Substitutions in an antibody Fv modeled against a bacterial cobalamin adenosyltransferase

Target sequence: MTKTVQQTTLHWEAALTVARGALLKGQELGIRVAVAVMDRGGNLLAFARDPGAPFHSAKIAEDKATTSAGFGLPTKQWWPVLEGMNSPGLLAGIAAVPRMVVFGGGVPVYVGQDCIAGVGVSGGSEEEDEICARAGLAAAGLTADPG

Starting Fv sequence: VH: EVQLQESGPSLVKPSQTLSLTCSVTGDSKSSPHRSWIRKFPGNKLEYMGYITSLGFIFYHPSLKSRISITRDTSKNQHYLQLSSVTTEDTATYYCANYSINYWGEGTLVTVSA VL: DIVLTQSPATLSVTPGDSVSLSCRASQSIHEYLHWYQQKSHESPRLLIKYAKTLHSGIPSRFSGSGSGTDFTLSINSVETEDFGMYFCQQDNNTHQTFGGGTKLEIK

Structure prediction before any mutation:
């Protein structure tokens, strides 16, 4: 009986590169953001914040990263999924789930078909936050798309 | 190298259910996200919906009452069903990965009496 | 839904010409615009992601520009294998949509 598995996770140097790249994209867009990179277990790998970012953006960025890492999906895709499920219990409860974000700004990190991490950005619009997250991945040679 | 292949009946009668299978060759053990897109005569493309590797589903609102996207992870297959078809559902149907950066070969389904 | 309007509907050129294809969005989609090519009897293939990023394996004669509502796909010195249909697609929100396409054909 197999009792253990090997799992790939994101190296901390790559996580820092992602966070820096996302901040730089935020500067280019004229927004001030917080950026979090999380592994699949919800452990923080890297965090970077423009001092001008709103106070609450730090926690939101972490929650976007955790949500996208956990489900392997950009956080913007959650709301339409929830609308389609027709589950009153889920709809009533999802907003109360800690660390769950159902609006844009978080993306997963893929190597091949495996989601290994998540990146969350908060401080601009949902669309701008996701752009920053994807730019951070590009700076590290990573992708949010399954291979 | 992963390749996608659509299969199913090429002719369906009005009011029946269109059923297609997306199969993967060169498979890894991963359960990828999967999208369905169709191309109408006249080169119009319509995004139909997707299913995630965890089984979460999105349907385009215009199709929501008629569409079902499912999967069998043991076979690494994904399925599209579209009920109550009309001749306006005649199209080439494609499966693709979620981000639609690579597509299957496509299969023409004609809805005709 | 966000409407993508592609123009021209058909573009007739001689190999070696340089061309530009337009895609206009009904509202801002920031950089969430992607370009696809579909040749006769083939599946669509991705050319450009996020307005400007050339997809792996795509020749450098293809390039993309624009942001917000106005986007352009440029082909520098069209080759014979470039003839076919070109589609833009947006995923700014969860309701992904495609443009109506531009047919690039030999003059």
């Amino acid at each position: 009986m197999t009792k253990t598995v090997q799992q790939t996770t994101l190296h901390w140097e790559a996580a820092l590169t992602v966070a820096r790249g996302a901040l730089l994209k935020g500067q280019e867009l004229g927004i001030r953001v917080a950026v979090a990179v999380m592994d699949r277990g919800g452990n923080l790998l890297a965090f970077a914040r423009d001092p001008g970012a709103p106070f609450h953006s730090a926690k939101i960025a972490e929650d976007k990263a955790t949500t996208s890492a956990g489900f392997g999906l950009p956080t913007k895709q959650w709301w339409p999924v929830l609308e389609g499920m027709n589950s009153p219990g889920l709809l009533a409860g999802i907003a109360a789930v800690p660390r769950m974000v159902v609006f844009g700004g978080g993306v997963p990190v893929y190597v091949g078909q495996d989601c290994i991490a998540g990146v969350g950005v908060s401080g601009g619009s949902e669309e701008e936050d996701e752009i920053c997250a994807r730019a951070g991945l590009a700076a590290a040679g990573l992708t949010a798309d399954p291979g | 190298e992963v390749q996608l292949q659509e299969s199913g009946p090429s002719l369906v009668k009005p009011s029946q259910t269109l059923s297609l299978t997306c199969s993967v060759t060169g498979d890894s053990k991963s359960s990828p996200h999967r999208s369905w897109i169709r191309k109408f005569p006249g080169n119009k493309l319509e995004y139909m919906g997707y299913i995630t590797s965890l089984g979460f589903i999105f349907y385009h609102p215009s199709l929501k009452s008629r569409i079902s996207i499912t999967r069998d992870t043991s076979k690494n297959q994904h399925y599209l069903q579209l009920s109550s078809v009309t001749t306006e559902d005649t199209a080439t149907y494609y499966c693709a990965n979620y981000s639609i950066n690579y597509w299957g070969e496509g299969t023409l389904v004609t809805v005709s009496a | 839904d966000i409407v993508l309007t592609q123009s021209p509907a058909t573009l007739s050129v001689t190999p070696g010409d340089s061309v530009s294809l337009s895609c206009r969005a009904s509202q801002s989609i920031h950089e969430y615009l992607h370009w696809y090519q579909q040749k006769s009897h083939e599946s669509p293939r991705l050319l450009i992601k996020y307005a400007k990023t050339l997809h792996s394996g795509i020749p450098s004669r293809f390039s993309g520009s624009g942001s917000g509502t106005d986007f352009t796909l440029s082909i520098n010195s069209v080759e014979t294998e470039d003839f076919g249909m070109y589609f833009c697609q947006q995923d700014n929100n969860t309701h992904q949509t495609f443009g109506g396409g531009t047919k690039l054909e030999i003059k």

The site on the cobalamin adenosyltransferase has two main faces. The heavy chain meets a largely hydrophobic stretch from target Phe71 to Met85, which includes the polar Lys76 and Gln77. The light chain meets a target helix bearing Glu127, Glu128, Glu130, Ile131 and Arg134.

All structures and binding outcomes here are computed, not measured. Numbering is sequential along each chain, and Fv residues are marked heavy or light. Each mutant is built from and compared with the reference, the best design so far.

(1) Methionine in place of heavy Ile57 is combined with isoleucine in place of light Glu31 and asparagine in place of light Lys49. Glu31 forms a salt bridge with target Lys25 and rests against Ile131, while Ile57 and Lys49 only graze target Val81 and Asp145, respectively. The modeled complex suggests that the mutant binds more loosely, and the reference stands. No reliable pose emerges. Losing the salt bridge is a plausible cause, but the three effects cannot be separated.

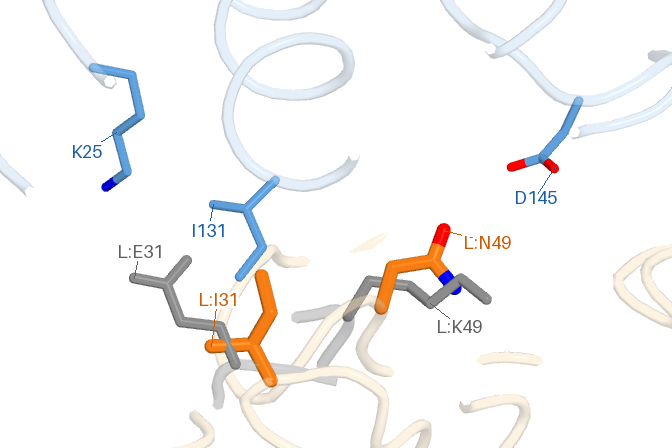
Isoleucine in place of light Glu31 and asparagine in place of light Lys49, with target Lys25, Ile131 and Asp145 (in close-ups, old side chains are gray, new ones orange and target residues blue). Throughout, dashed lines are the polar contacts of just the one model drawn; the description keeps to bonds found in a majority of the models.

(2) Aspartate in place of heavy Phe58 accompanies glycine in place of heavy Tyr98. Phe58 lies against target Pro80, and Tyr98 covers target Pro74 and Gln77, hydrogen-bonding to the latter. Predicted binding drops, so neither is kept. The model cannot place this mutant with confidence. Aromatic rings pair well with proline, and removing both probably strips away useful nonpolar contact.

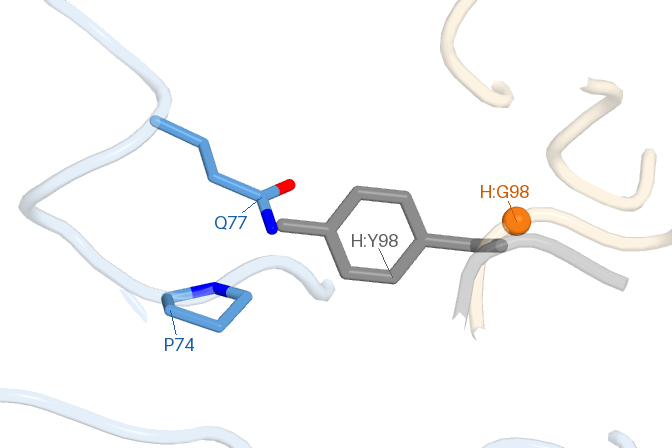
Glycine in place of heavy Tyr98, with target Pro74 and Gln77.

(3) The mutant has leucine in place of light Thr94, a CDR-L3 residue touching target Gln77 and Pro80. In the prediction it looks like a step backward, and threonine stays. Its pose is uncertain, but leucine may be too bulky for the space beside the target helix.

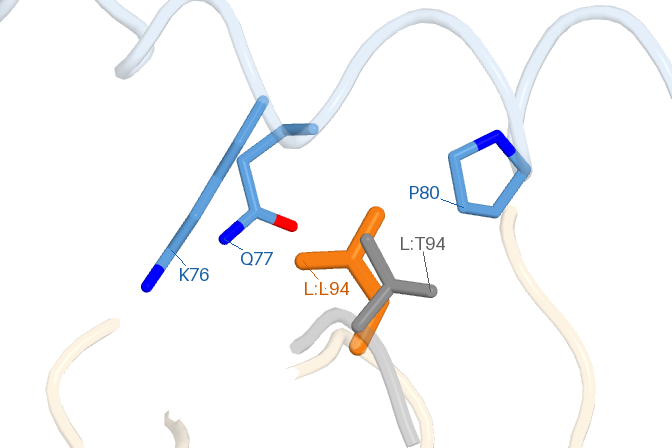
Leucine in place of light Thr94, with target Lys76, Gln77 and Pro80.

(4) Glutamate in place of heavy Phe56 is paired with serine in place of light Asp91. Phe56 nestles among target Phe71, Trp78, Val81 and Met85, and Asp91 makes a backbone hydrogen bond to target Lys76. The pair is predicted to give a far worse binder and is dropped. No dependable arrangement is found. Burying a charge in that hydrophobic patch should be costly, although the serine may also contribute.

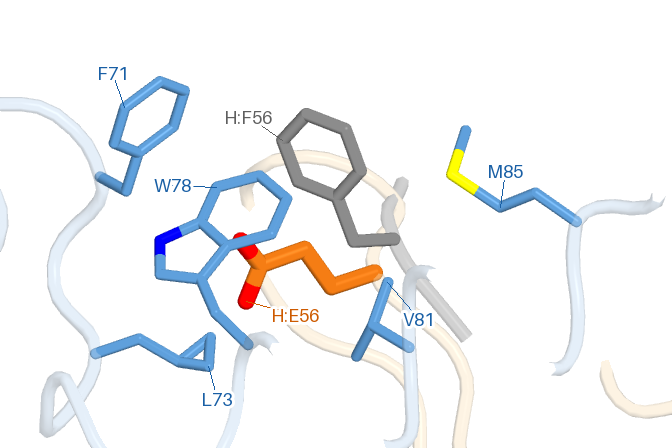
Glutamate in place of heavy Phe56, overlaid on the reference pose, with target Phe71, Leu73, Trp78, Val81 and Met85.

(5) This mutant has arginine in place of heavy Tyr50, tryptophan in place of heavy Phe58 and serine in place of light Thr94. Tyr50 hydrogen-bonds to target Gln77 and leans on Val81. Phe58 and Thr94 both meet target Pro80, and Thr94 also reaches Gln77. As modeled, the mutant binds more loosely than the reference, which is retained. The pose is unresolved. Arginine may suit the partly nonpolar surface poorly, or tryptophan may crowd the proline.

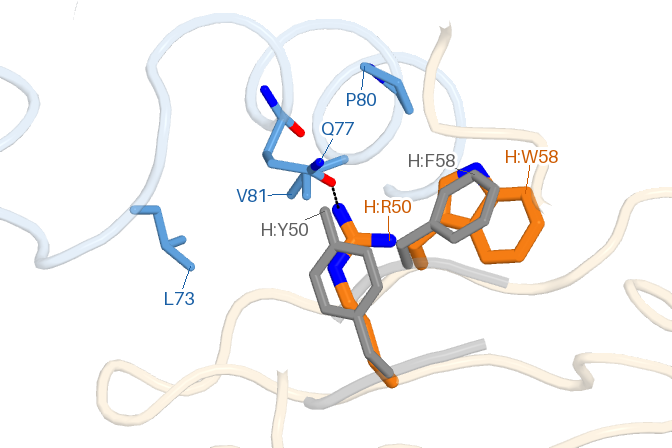
Arginine in place of heavy Tyr50 and tryptophan in place of heavy Phe58, with target Leu73, Gln77, Pro80 and Val81.

(6) Tyrosine is introduced in place of heavy Phe58, the CDR-H2 ring against target Pro80. With this substitution, affinity is expected to rise, and the mutant becomes the reference. Tyrosine keeps the proline contact and shows no new hydrogen bond, so the contacts do not explain the gain.

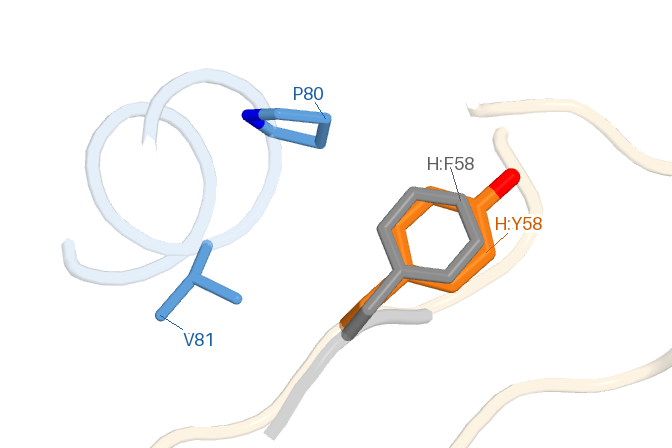
Tyrosine in place of heavy Phe58, with target Pro80 and Val81.

(7) The substitution is phenylalanine in place of light Tyr32, which lies across target Glu127, Glu130 and Ile131 and hydrogen-bonds to the Glu127 backbone. The modeled complex suggests tighter binding, and phenylalanine is carried forward. The ring keeps the same neighbors without the hydrogen bond. That bond may not have repaid the cost of removing water from the hydroxyl.

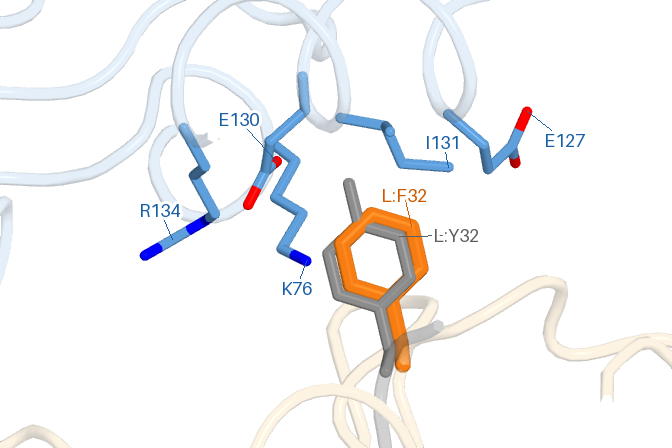
Phenylalanine in place of light Tyr32, with target Lys76, Glu127, Glu130, Ile131 and Arg134.

(8) Glutamine in place of heavy Tyr50 comes with leucine in place of light Phe32. In the reference, Tyr50 hydrogen-bonds to the side chain and backbone of target Gln77 and touches Val81, while Phe32 covers target Glu127, Glu130 and Ile131. Binding falls sharply, per the model, and both rings stay. The mutant has no well-defined pose. Removing an aromatic residue from each face probably weakens both, in unknown proportion.

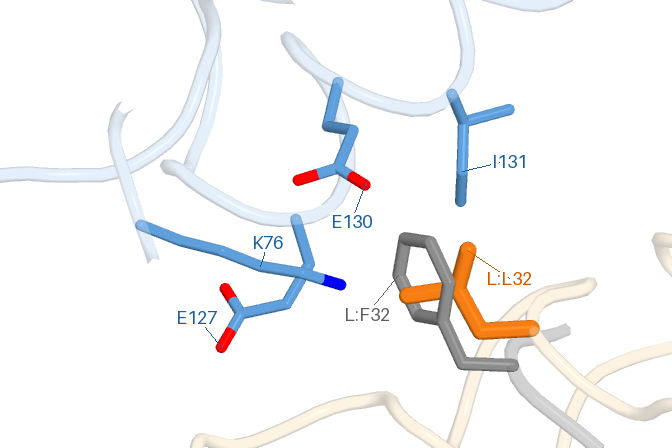
Leucine in place of light Phe32, with target Lys76, Glu127, Glu130 and Ile131.

(9) The mutant carries lysine in place of light Tyr50, a CDR-L2 residue that lies against target Arg134 and hydrogen-bonds to it. The computed result looks like a setback, leaving the reference unchanged. Lysine only brushes the arginine. It lacks the flat ring that suits a guanidinium group, and the like charges probably repel.

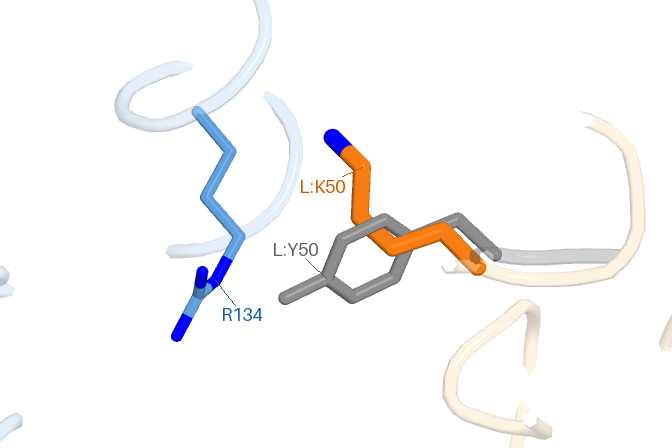
Lysine in place of light Tyr50, with target Arg134.

(10) Asparagine in place of heavy Leu54 and leucine in place of heavy Phe56 are combined with lysine in place of light Asn92. Leu54 touches target Phe71, Phe56 sits in the Phe71, Trp78, Val81 and Met85 patch, and Asn92 only skims target Lys76 and Glu127. The model marks this a better binder, and all three are kept. Light Lys92 lies along target Glu127, forms a salt bridge with it and makes a backbone hydrogen bond to Lys76. Heavy Leu56 trades target Met85 for Leu73, and heavy Asn54 retains little contact with Phe71. Heavy Tyr50 also reaches target Leu73, while heavy His33 loses its hydrogen bond to the target Gly72 backbone. The new charge pair is a plausible source of the gain, but it is not isolated.

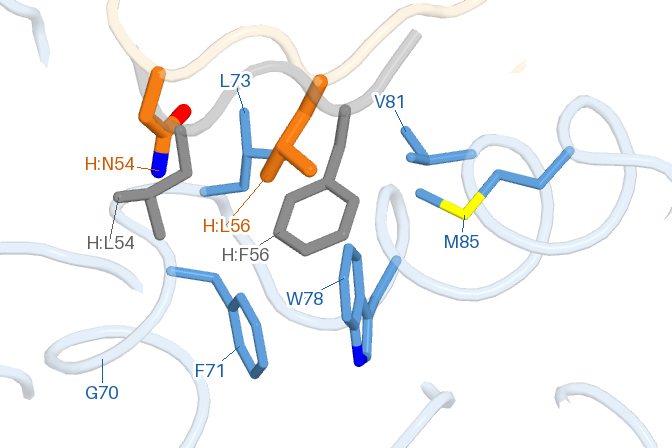
Leucine in place of heavy Phe56 and asparagine in place of heavy Leu54, with target Gly70, Phe71, Leu73, Trp78, Val81 and Met85.

(11) Threonine is tested in place of heavy Ser30, a CDR-H1 residue that by this stage only grazes target Gln113. The mutant is predicted to bind about as well as the reference and is not adopted. Threonine makes a backbone hydrogen bond to Gln113, but heavy Ser99 loses contact with target Asp145. The two changes may offset each other.

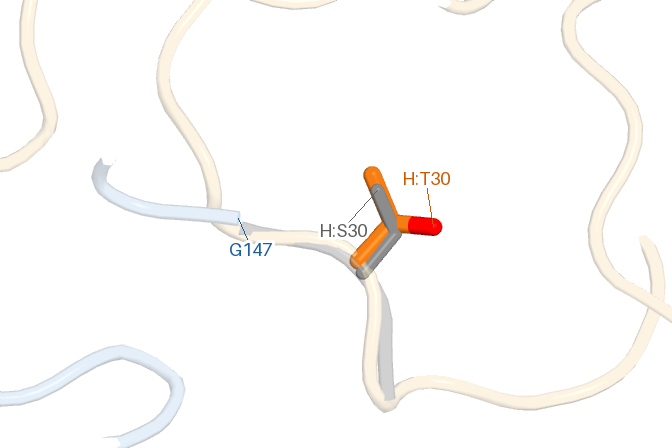
Threonine in place of heavy Ser30, with target Gly147.

(12) Threonine in place of heavy Ser30, near target Gln113, now accompanies tyrosine in place of light His30, which touches target Glu127 and Ile131. With both, affinity is expected to rise, and this becomes the reference. Tyrosine keeps the histidine's contacts and extends to target Glu128. Heavy Thr30 again bonds to Gln113, and heavy Ser99 again leaves Asp145. Heavy Ser31 and Asn97 gain hydrogen bonds to the backbone of target Pro146 and Gly147, respectively. Because threonine alone is neutral, the tyrosine probably drives the gain, perhaps by covering more of the helix.

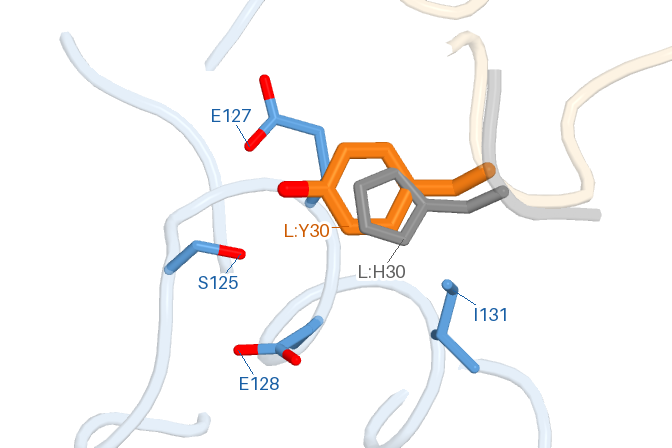
Tyrosine in place of light His30, with target Ser125, Glu127, Glu128 and Ile131.

(13) Threonine in place of light Lys52 is paired with aspartate in place of light Gln96. Neither original residue has a persistent target contact. The modeled complex suggests essentially unchanged binding, and the reference stands. The new residues also stay clear of the target, which probably explains the indifference.

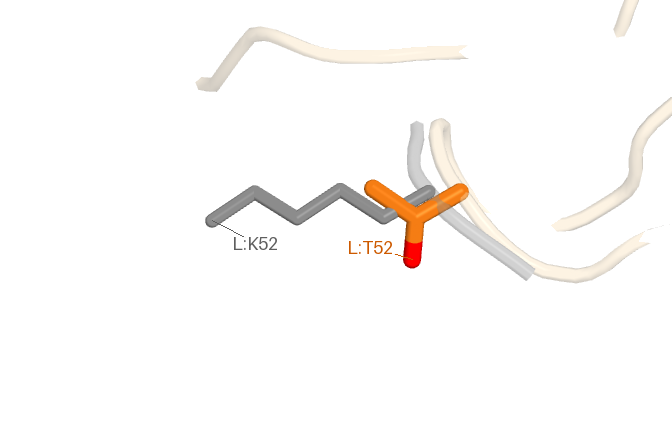
Threonine in place of light Lys52, with no target residue near enough to draw.

(14) The mutant has leucine in place of light Tyr50, the partner of target Arg134, and glutamine in place of light Lys92, which pairs with target Glu127 and bonds to Lys76. Modeled binding drops, and both are discarded. Leucine still touches Arg134 but cannot hydrogen-bond to it. Glutamine keeps the Lys76 bond and the Glu127 contact, but a neutral hydrogen bond replaces the salt bridge. Either loss could account for the result.

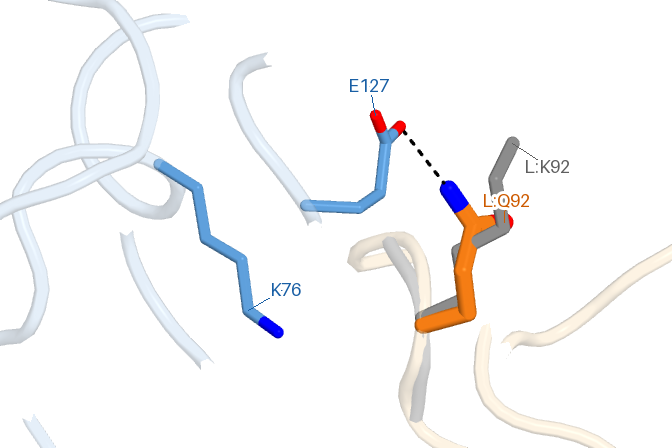
Glutamine in place of light Lys92, with target Lys76 and Glu127.

(15) Threonine in place of light Ala51 comes with alanine in place of light Thr94. Ala51 has no lasting target contact, whereas Thr94 touches target Gln77 and Pro80. The prediction looks like an improvement, and both are kept. Thr51 remains clear of the target, and Ala94 touches only Pro80. A smaller side chain may ease the fit, consistent with leucine's poorer showing here. However, serine at this position is part of a weaker mutant, and an indirect effect of Thr51 cannot be excluded.

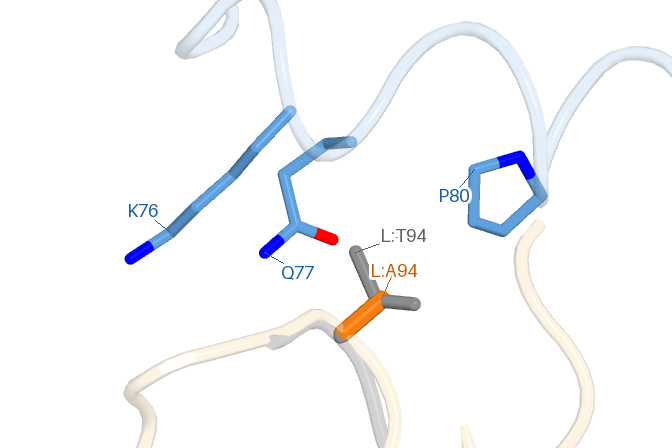
Alanine in place of light Thr94, with target Lys76, Gln77 and Pro80.

Mutant 15 is the best design overall, with a confidently modeled interface and far better predicted binding than the start. It carries heavy Thr30, Asn54, Leu56 and Tyr58, and light Tyr30, Phe32, Thr51, Lys92 and Ala94.

Final Fv sequence: VH: EVQLQESGPSLVKPSQTLSLTCSVTGDSKTSPHRSWIRKFPGNKLEYMGYITSNGLIYYHPSLKSRISITRDTSKNQHYLQLSSVTTEDTATYYCANYSINYWGEGTLVTVSA VL: DIVLTQSPATLSVTPGDSVSLSCRASQSIYEFLHWYQQKSHESPRLLIKYTKTLHSGIPSRFSGSGSGTDFTLSINSVETEDFGMYFCQQDKNAHQTFGGGTKLEIK

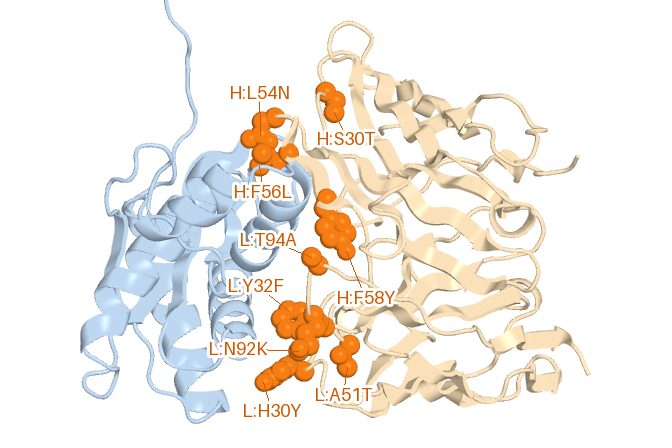
The whole final complex, with the target pale blue, the Fv pale orange and side chains that differ from the start as orange spheres.

On the hydrophobic face, the predictions favor a nonpolar residue at heavy 56 among target Phe71, Leu73, Trp78 and Val81. They also favor tyrosine at heavy 50, bonded to target Gln77, and tyrosine at heavy 58 with a compact residue at light 94, both against target Pro80. Heavy Tyr98 is retained and ends beside target Leu73 and Pro146, while polar heavy Asn97, Ser99 and Asn101 bond to the target's C-terminal tail.

On the charged helix, they favor aromatic rings at light 30 and 32 over target Glu127 and Ile131, lysine at light 92 opposite Glu127, and tyrosine at light 50 against Arg134. They disfavor a positive charge facing Arg134 and a bulky residue at light 94. On evidence from combined substitutions only, they also disfavor charges on the hydrophobic face and replacing the rings at heavy 50, 58 and 98 or light 32 with nonaromatic residues.